The target is Tol-pal system-associated acyl-CoA thioesterase from Pseudomonadota.

Target sequence: MRVYYEDTDAGGVAYHTSYLRWFERGRTEWLRALGFGQAELTERTGRLFVVRSLSVDYLAPARLDDRLQVLTRAARRGRARLCFHQETHALAPAEATLCRGRVEVVCMDTTGRPRPLPPEICTRLDDVG

Starting minibinder sequence: GKFKFEVKTDSLKVEVEFEFDEDEEGRPLNGLEIEIRIRFEWDPDVDALFLRRVWRFVRDALSDSFKDEKSLEEVIEALRKRVEEFLEEHQ

Here is the predicted structure of the unmutated complex.
């Protein structure tokens, strides 16, 4: 992906929240690669993911026209939680790790109660616990 | 340096923490090397769609708070006020 004007301040440096939006997109694509559109998941199962916590360590600035990659991996945390570990890497013009994040999400029903992760997600995780 | 605030309603708590190294004037060392931590705690039966809306609000409010030449203290205070106002409107 590339850094655009809308992602940056007047000096061409990405806003702190641009990294959060890029992370969120990465998690969305992670689910989509497993066969889940986010709206479709809720319609079919009555379940959705809610952010419980986020920790983000901003290491270096992303700048206008940088080419980036968001790396996303997930592990199960009990029956109802996923922990995502994400990084933003600059690929061009120079390689660097720009941002590192950890995001814990809870699988919930619409009434606010935790529910087990859908089995389809569990079969695609490394943690077979 | 470290700064932390929390905003509570009857059923929801939002905690935000900033941790950073400081220059001689008490500002973040290069304006970016900051760790931000956000945590939500909620009672049973809170609407899960509302929780997602709160997350999106906090995320977006951070962007508004970092615009221009504000000090980190001003950013944090503006964020706290916006989160408080949002949650009061949605109690």
């Amino acid at each position: 992906m590339r850094v655009y004007y809308e992602d940056t301040d007047a000096g061409g440096v990405a806003y702190h929240t641009s990294y959060l939006r890029w992370f969120e997109r990465g998690r969305t694509e992670w689910l989509r690669a497993l066969g889940f559109g986010q709206a479709e998941l809720t319609e079919r199962t009555g379940r959705l993911f809610v952010v419980r916590s986020l920790s983000v360590d901003y290491l270096a600035p992303a700048r206008l026209d940088d080419r980036l990659q968001v790396l996303t991996r997930a592990a199960r945390r009990g029956r109802a939680r996923l922990c995502f570990h994400q990084e933003t890497h600059a690929l061009a013009p120079a390689e660097a790790t720009l941002c590192r994040g950890r995001v814990e999400v809870v699988c919930m029903d619409t009434t606010g109660r935790p529910r087990p992760l859908p089995p389809e997600i569990c079969t695609r995780l490394d943690d077979v616990g | 340096g470290k700064f932390k605030f929390e905003v509570k309603t009857d059923s929801l708590k939002v905690e935000v923490e900033f941790e950073f190294d400081e220059d001689e004037e008490g500002r973040p060392l290069n304006g970016l090397e900051i760790e931000i931590r956000i945590r939500f705690e909620w009672d049973p039966d809170v609407d899960a769609l509302f929780l997602r809306r709160v997350w999106r609000f906090v995320r977006d409010a951070l962007s508004d708070s970092f615009k221009d030449e504000k000090s980190l203290e001003e950013v944090i205070e503006a964020l706290r006020k916006r989160v408080e106002e949002f949650l009061e409107e949605h109690q």

All structures and outcomes here are computational predictions, assessed at the interface, and none has been measured.

The first step, W55Y with E74D, is predicted to be advantageous. On the binder's first helix, Trp55 lies against target Val51 and Leu54, whereas the smaller Tyr55 keeps only the Val51 contact. Binder position 74, on the second helix, has no lasting contact as either acid. These contacts do not explain the gain, but both substitutions carry forward into the reference, the best design so far.

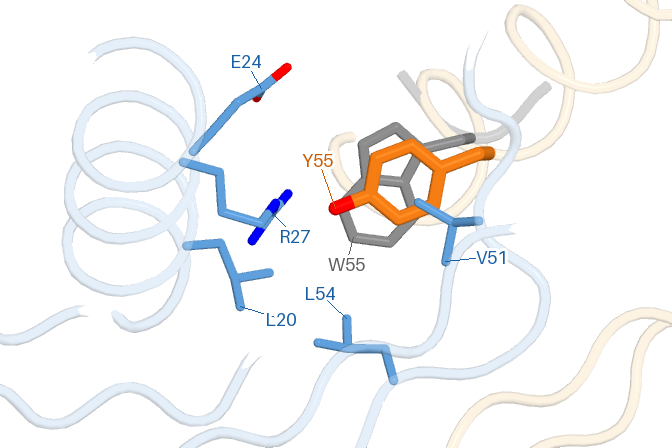
W55Y is shown with target Leu20, Glu24, Arg27, Val51 and Leu54, with the old side chain gray, the new one orange and target residues blue. In every panel, a dashed line is a polar contact in that particular model; only those that persist from model to model count as bonds in the text.

Combining E33A, Y55R and K67E is predicted to be severely damaging, so the reference stands. Binder Ala33 gains a backbone hydrogen bond to target Tyr58, but Glu67 loses the packing of Lys67 against target Tyr15. Binder Arg55 still meets target Val51, now putting a charge where an aromatic ring covered a hydrophobic side chain. Either helix substitution could account for the loss.

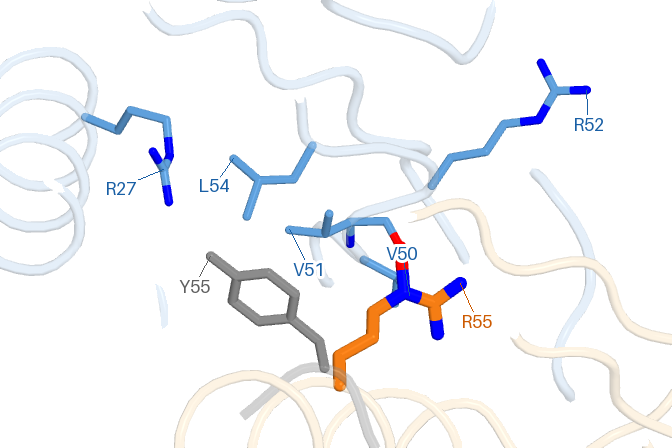
Y55R is shown among target Arg27, Val50, Val51, Arg52 and Leu54.

E35I with W42E is predicted to be tolerated, but brings no gain and is not kept. The binder's loop residue Trp42 rests on target Val50, Arg52, Val106 and Met108, while Glu42 only grazes target Pro114. Binder Ile35 packs against target Ser55 where the glutamate made a hydrogen bond. The binder also moves, with its Leu32 replacing Ile34 as backbone partner of target Tyr58, which may offset the lost tryptophan packing.

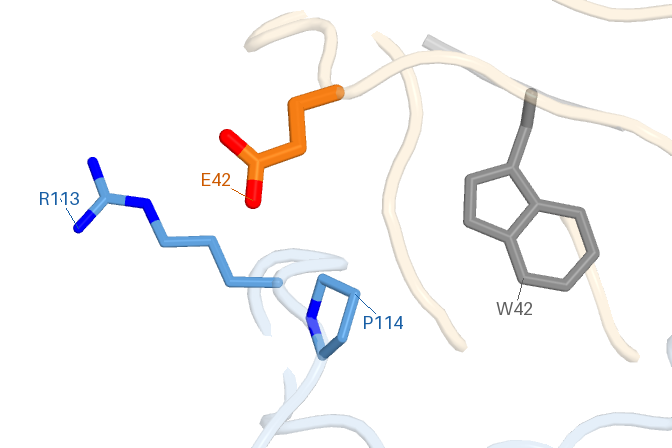
W42E is shown with target Arg113 and Pro114, the old binder overlaid on the new pose.

W42E returns alongside P28H and E33R, a combination predicted to be advantageous. Neither His28 nor Glu42 of the binder holds a steady contact. On its third strand, Glu33 only brushed target Tyr58 and Leu59, whereas Arg33 packs against and hydrogen bonds to target Ser55.

That strand has slid by four residues. The backbones of binder Asn30, Leu32, Ile34 and Ile36 now pair with target Tyr58, Val56, Leu54 and Arg52, respectively, and binder Leu29 settles against target His16 and Tyr58. The new register plausibly underlies the gain, though no single substitution can be credited. All three enter the reference.

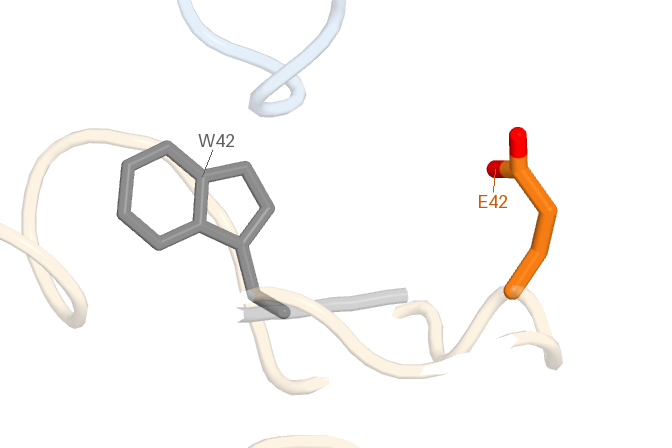
W42E is shown with the old binder overlaid on the new pose and no target residue near enough to draw.

The next step, F3L with L49E, is predicted to be neutral and leaves the reference unchanged. Binder position 3, on the first strand, has no stable contact before or after. On the helix, Glu49 gives up only a glancing touch on target Leu48, so there is probably little to lose there.

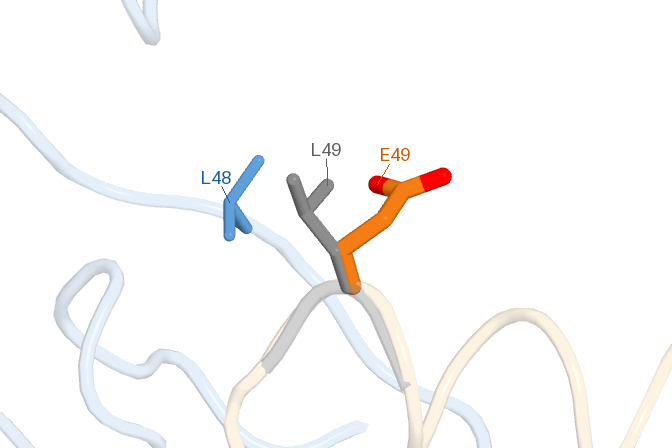
L49E is shown beside target Leu48.

N30D, R37N and L49V together are predicted to be tolerated, without displacing the reference. Binder Asp30 keeps the hydrogen bond to target Tyr58, as one might expect of a bond made by the backbone. Binder Asn37 replaces a positive charge near target Arg52 with a hydrogen bond to it. That looks favorable, but binder positions 48 and 49 both lose touch with target Leu48, perhaps cancelling any benefit.

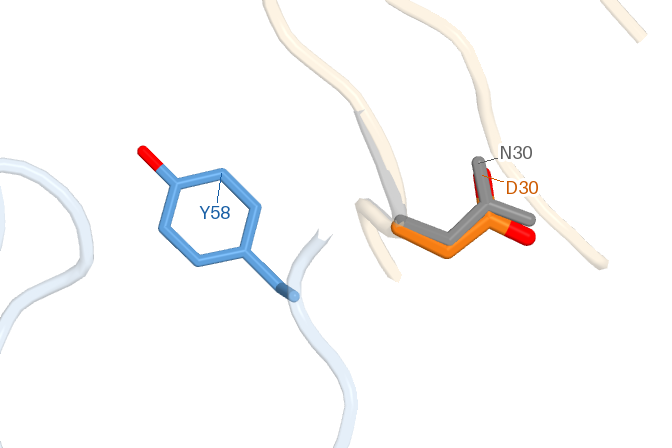
N30D is shown next to target Tyr58.

For R37K, D47P and R59I, the prediction is essentially no change, and none is retained. Binder Arg59 lies on target Leu20 and forms a salt bridge with target Glu24, while Ile59 hardly reaches that helix. Binder Pro47 also loosens the loop's contact with target Thr111. Either these interactions are dispensable, or new packing between binder Ala48 and target Met108 compensates.

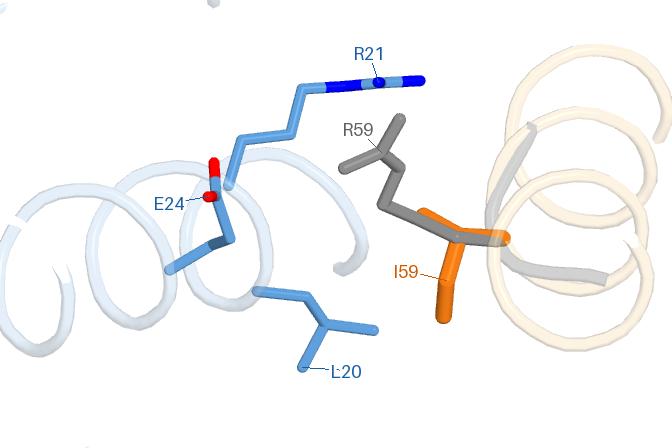
R59I is shown with target Leu20, Arg21 and Glu24.

A step with N30V, R37Q and R52Y is predicted to be damaging and is set aside. Binder Val30 preserves the backbone bond to target Tyr58, and Gln37 has no steady partner. The clearest loss is on the binder's helix, where Arg52 lies along target Leu48 and hydrogen bonds to target Gln38 and the backbone of target Phe49. Tyrosine keeps the packing but makes neither bond, suggesting that arginine's polar tip matters.

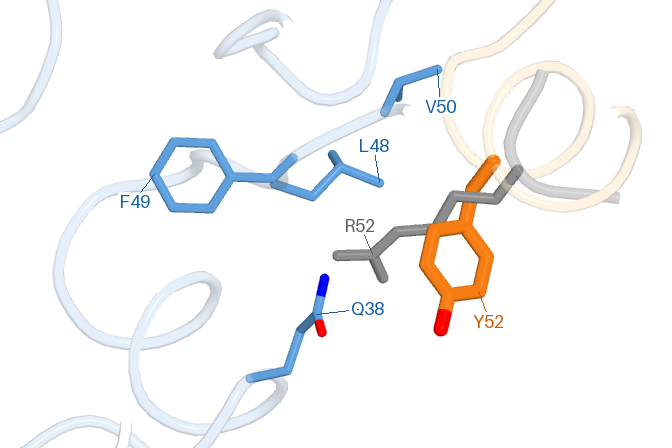
R52Y is shown with target Gln38, Leu48, Phe49 and Val50.

L29Q, R33D and L49M are also predicted to be damaging as a set. Binder Gln29 abandons the leucine's seat on the rings of target His16 and Tyr58, and the short Asp33 loses the hydrogen bond to target Ser55. Binder Met49 remains peripheral. The strand slips back by two residues, pairing binder Leu32 with target Tyr58, which hints that Leu29, Arg33 or both help hold the reference's register.

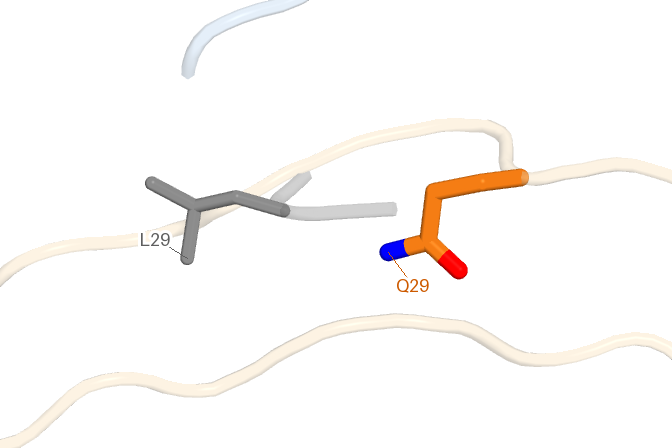
L29Q is shown with the old binder laid over the new pose and no target residue close enough to include.

Introducing R33S, I36N and R37E is predicted to be strongly damaging. Binder Ser33 still hydrogen bonds to target Ser55 but lacks arginine's packing, and Glu37 finds no lasting contact despite its opposite charge to target Arg52. Binder Asn36 retains its backbone pairing and adds a bond to the backbone of target Val51. Elsewhere, binder Leu32 leaves target Leu20 and binder Ala48 loses its backbone bond to target Thr110. A polar residue in place of the strand-favoring Ile36 may be costly, but the contacts do not fully explain so large a drop.

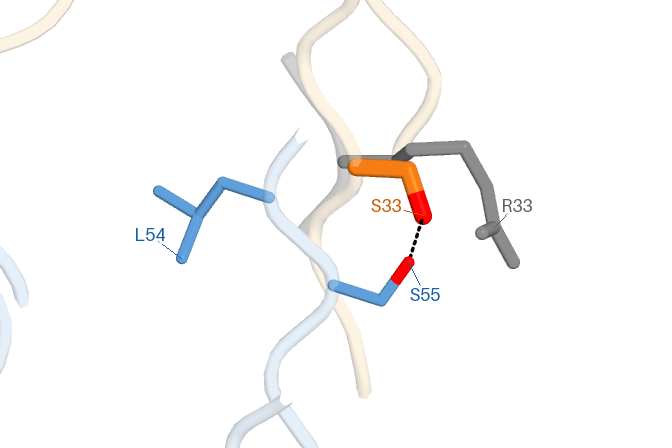
R33S is shown alongside target Leu54 and Ser55.

With N30Q, G31D and E35D, the predicted effect is damaging. Binder Gln30 loses the backbone bond to target Tyr58, Asp31 only skims the surface, as the glycine did, and Asp35 trades packing on target Ser53 for a hydrogen bond to target Ser55. Binder Leu32 again takes over the Tyr58 pairing, and Leu29 comes off target His16 and Tyr58. The added bond apparently cannot make up for the slipped register.

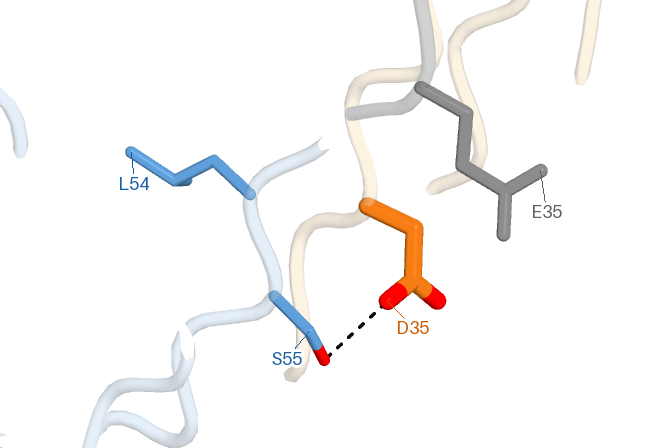
E35D is shown with target Leu54 and Ser55, the old binder superposed on the new pose.

The combination of L29S, L32K and R52I is predicted to be damaging too. The small binder Ser29 scarcely reaches target His16. Binder Lys32 lacks the leucine's hydrophobic contact with target Leu20, and its backbone switches from target Val56 to Tyr58. Binder Ile52 sits against target Leu48 and Val50, but its side chain cannot donate hydrogen bonds. Strand and helix are both disturbed, so the cost cannot be assigned to either.

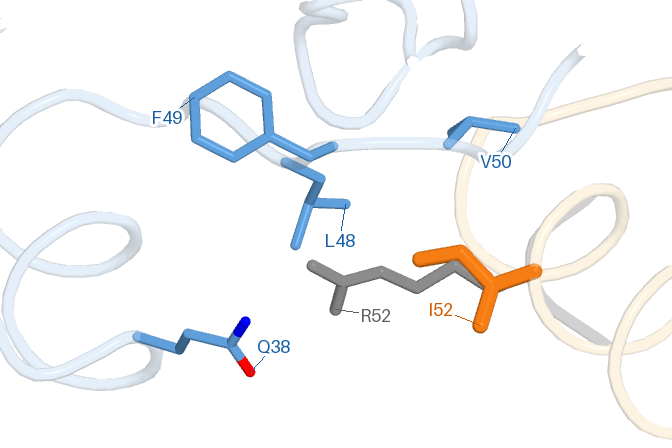
R52I is shown among target Gln38, Leu48, Phe49 and Val50.

Making L51F, R52Q and K67L on the same reference is predicted to be damaging. Binder Phe51 adds target Val50 to the existing contact with target Met108, but Leu67 loses target Tyr15. Binder Gln52, although polar, makes neither of arginine's hydrogen bonds and no longer lies on target Leu48. This site seems to need arginine's reach or charge as well as a donor group.

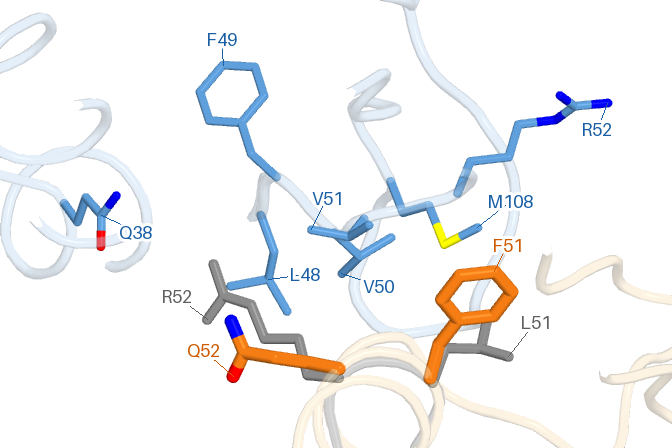
R52Q and L51F are shown with target residues including Gln38, Leu48, Phe49, Val50 and Met108.

The pair E35I and R37K is predicted to be tolerated, and the reference stays. Binder Ile35 makes only light contact with target Ser53, where the glutamate packed, and Lys37 no longer holds a like charge close to target Arg52. The backbone pairing is intact, and neither original side chain appears essential.

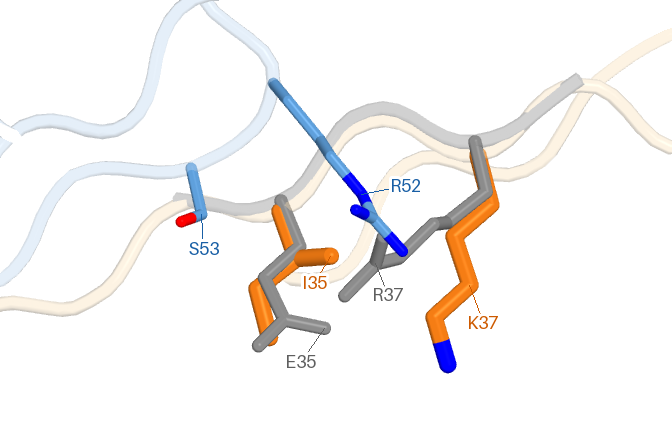
E35I and R37K are shown near target Arg52 and Ser53.

No appreciable change is predicted from D45G with S63D, so neither is adopted. Binder position 45 has no persistent contact either way. Binder Asp63 keeps serine's packing and hydrogen bond with target Thr17 and adds a salt bridge to target Arg21. The bridge may earn little because pairing charges costs them some of their hydration.

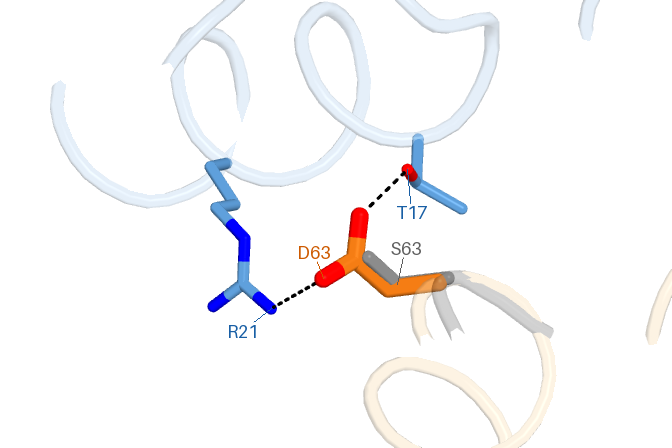
S63D is shown with target Thr17 and Arg21.

Taken together, I36Y, A48V and L49M are predicted to be damaging. Binder Tyr36 keeps its backbone pairing and gains packing on target Val51, while Met49 stays marginal. Binder Val48 exchanges target Leu48 for Met108 and loses alanine's backbone bond to target Thr110. Nearby, binder Asp47 leaves target Thr111, and binder Arg52 loses its bond to target Phe49. The branched valine may be lifting the start of the helix away, though it is not tested alone.

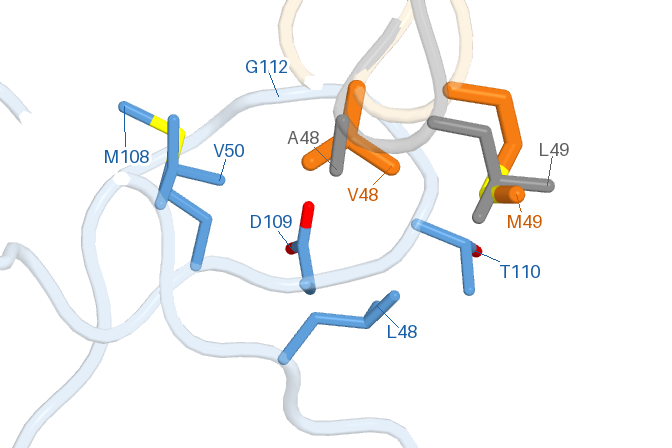
A48V and L49M are shown with target residues including Leu48, Val50, Met108 and Thr110.

L29F with L51V is predicted to be damaging and is not kept. Binder Phe29 contacts target His16 and Tyr58 just as leucine does, while the shorter Val51 meets target Val50 instead of Met108. Binder Ala48 picks up target Met108, and binder Phe66 loses target Thr17. Both substitutions remain hydrophobic, so shape probably matters at one or both sites.

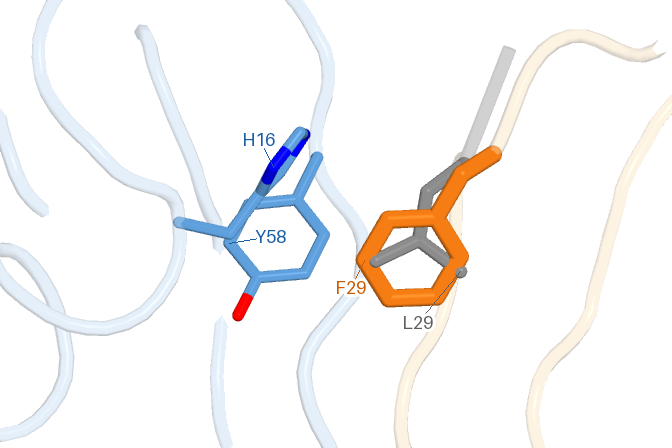
L29F is shown against target His16 and Tyr58.

The best design overall is the reference from the fourth step. It carries P28H, E33R, W42E, W55Y and E74D, which together are predicted to be highly advantageous over the start, and its interface is modelled with confidence.

Final sequence: GKFKFEVKTDSLKVEVEFEFDEDEEGRHLNGLRIEIRIRFEEDPDVDALFLRRVYRFVRDALSDSFKDEKSLEDVIEALRKRVEEFLEEHQ

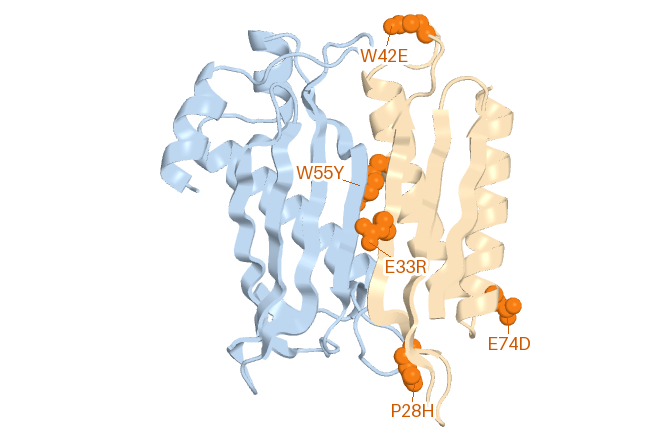
The final complex is shown with the target pale blue, the binder pale orange and side chains that differ from the start as orange spheres.

The predictions favor a binder that pairs a strand with the target's Arg52 to Tyr58 segment through the backbones of binder positions 30, 32, 34 and 36. That register appears best supported by Leu29 against target His16 and Tyr58, Leu32 on target Leu20, a long Arg33 on target Ser55, and isoleucines at 34 and 36.

On the binder's helix, they favor a small Ala48 by target Thr110, Leu51 on target Met108, an aromatic Tyr55 over target Val51 and Leu54, and Arg52 reaching target Gln38 and Phe49. Farther along, binder Leu62, Ser63, Phe66 and Lys67 cover target Tyr15 to Thr17.

Because the substitutions come in groups, these preferences are inferences. They argue against polar residues at binder positions 29, 32 and 36, extra bulk at 48, a positive charge at 55, and replacing Arg52 or Lys67. Binder positions 37 and 49 accept several side chains, and neither adding a salt bridge nor relieving a like-charge pair brings a predicted gain in the combinations tried.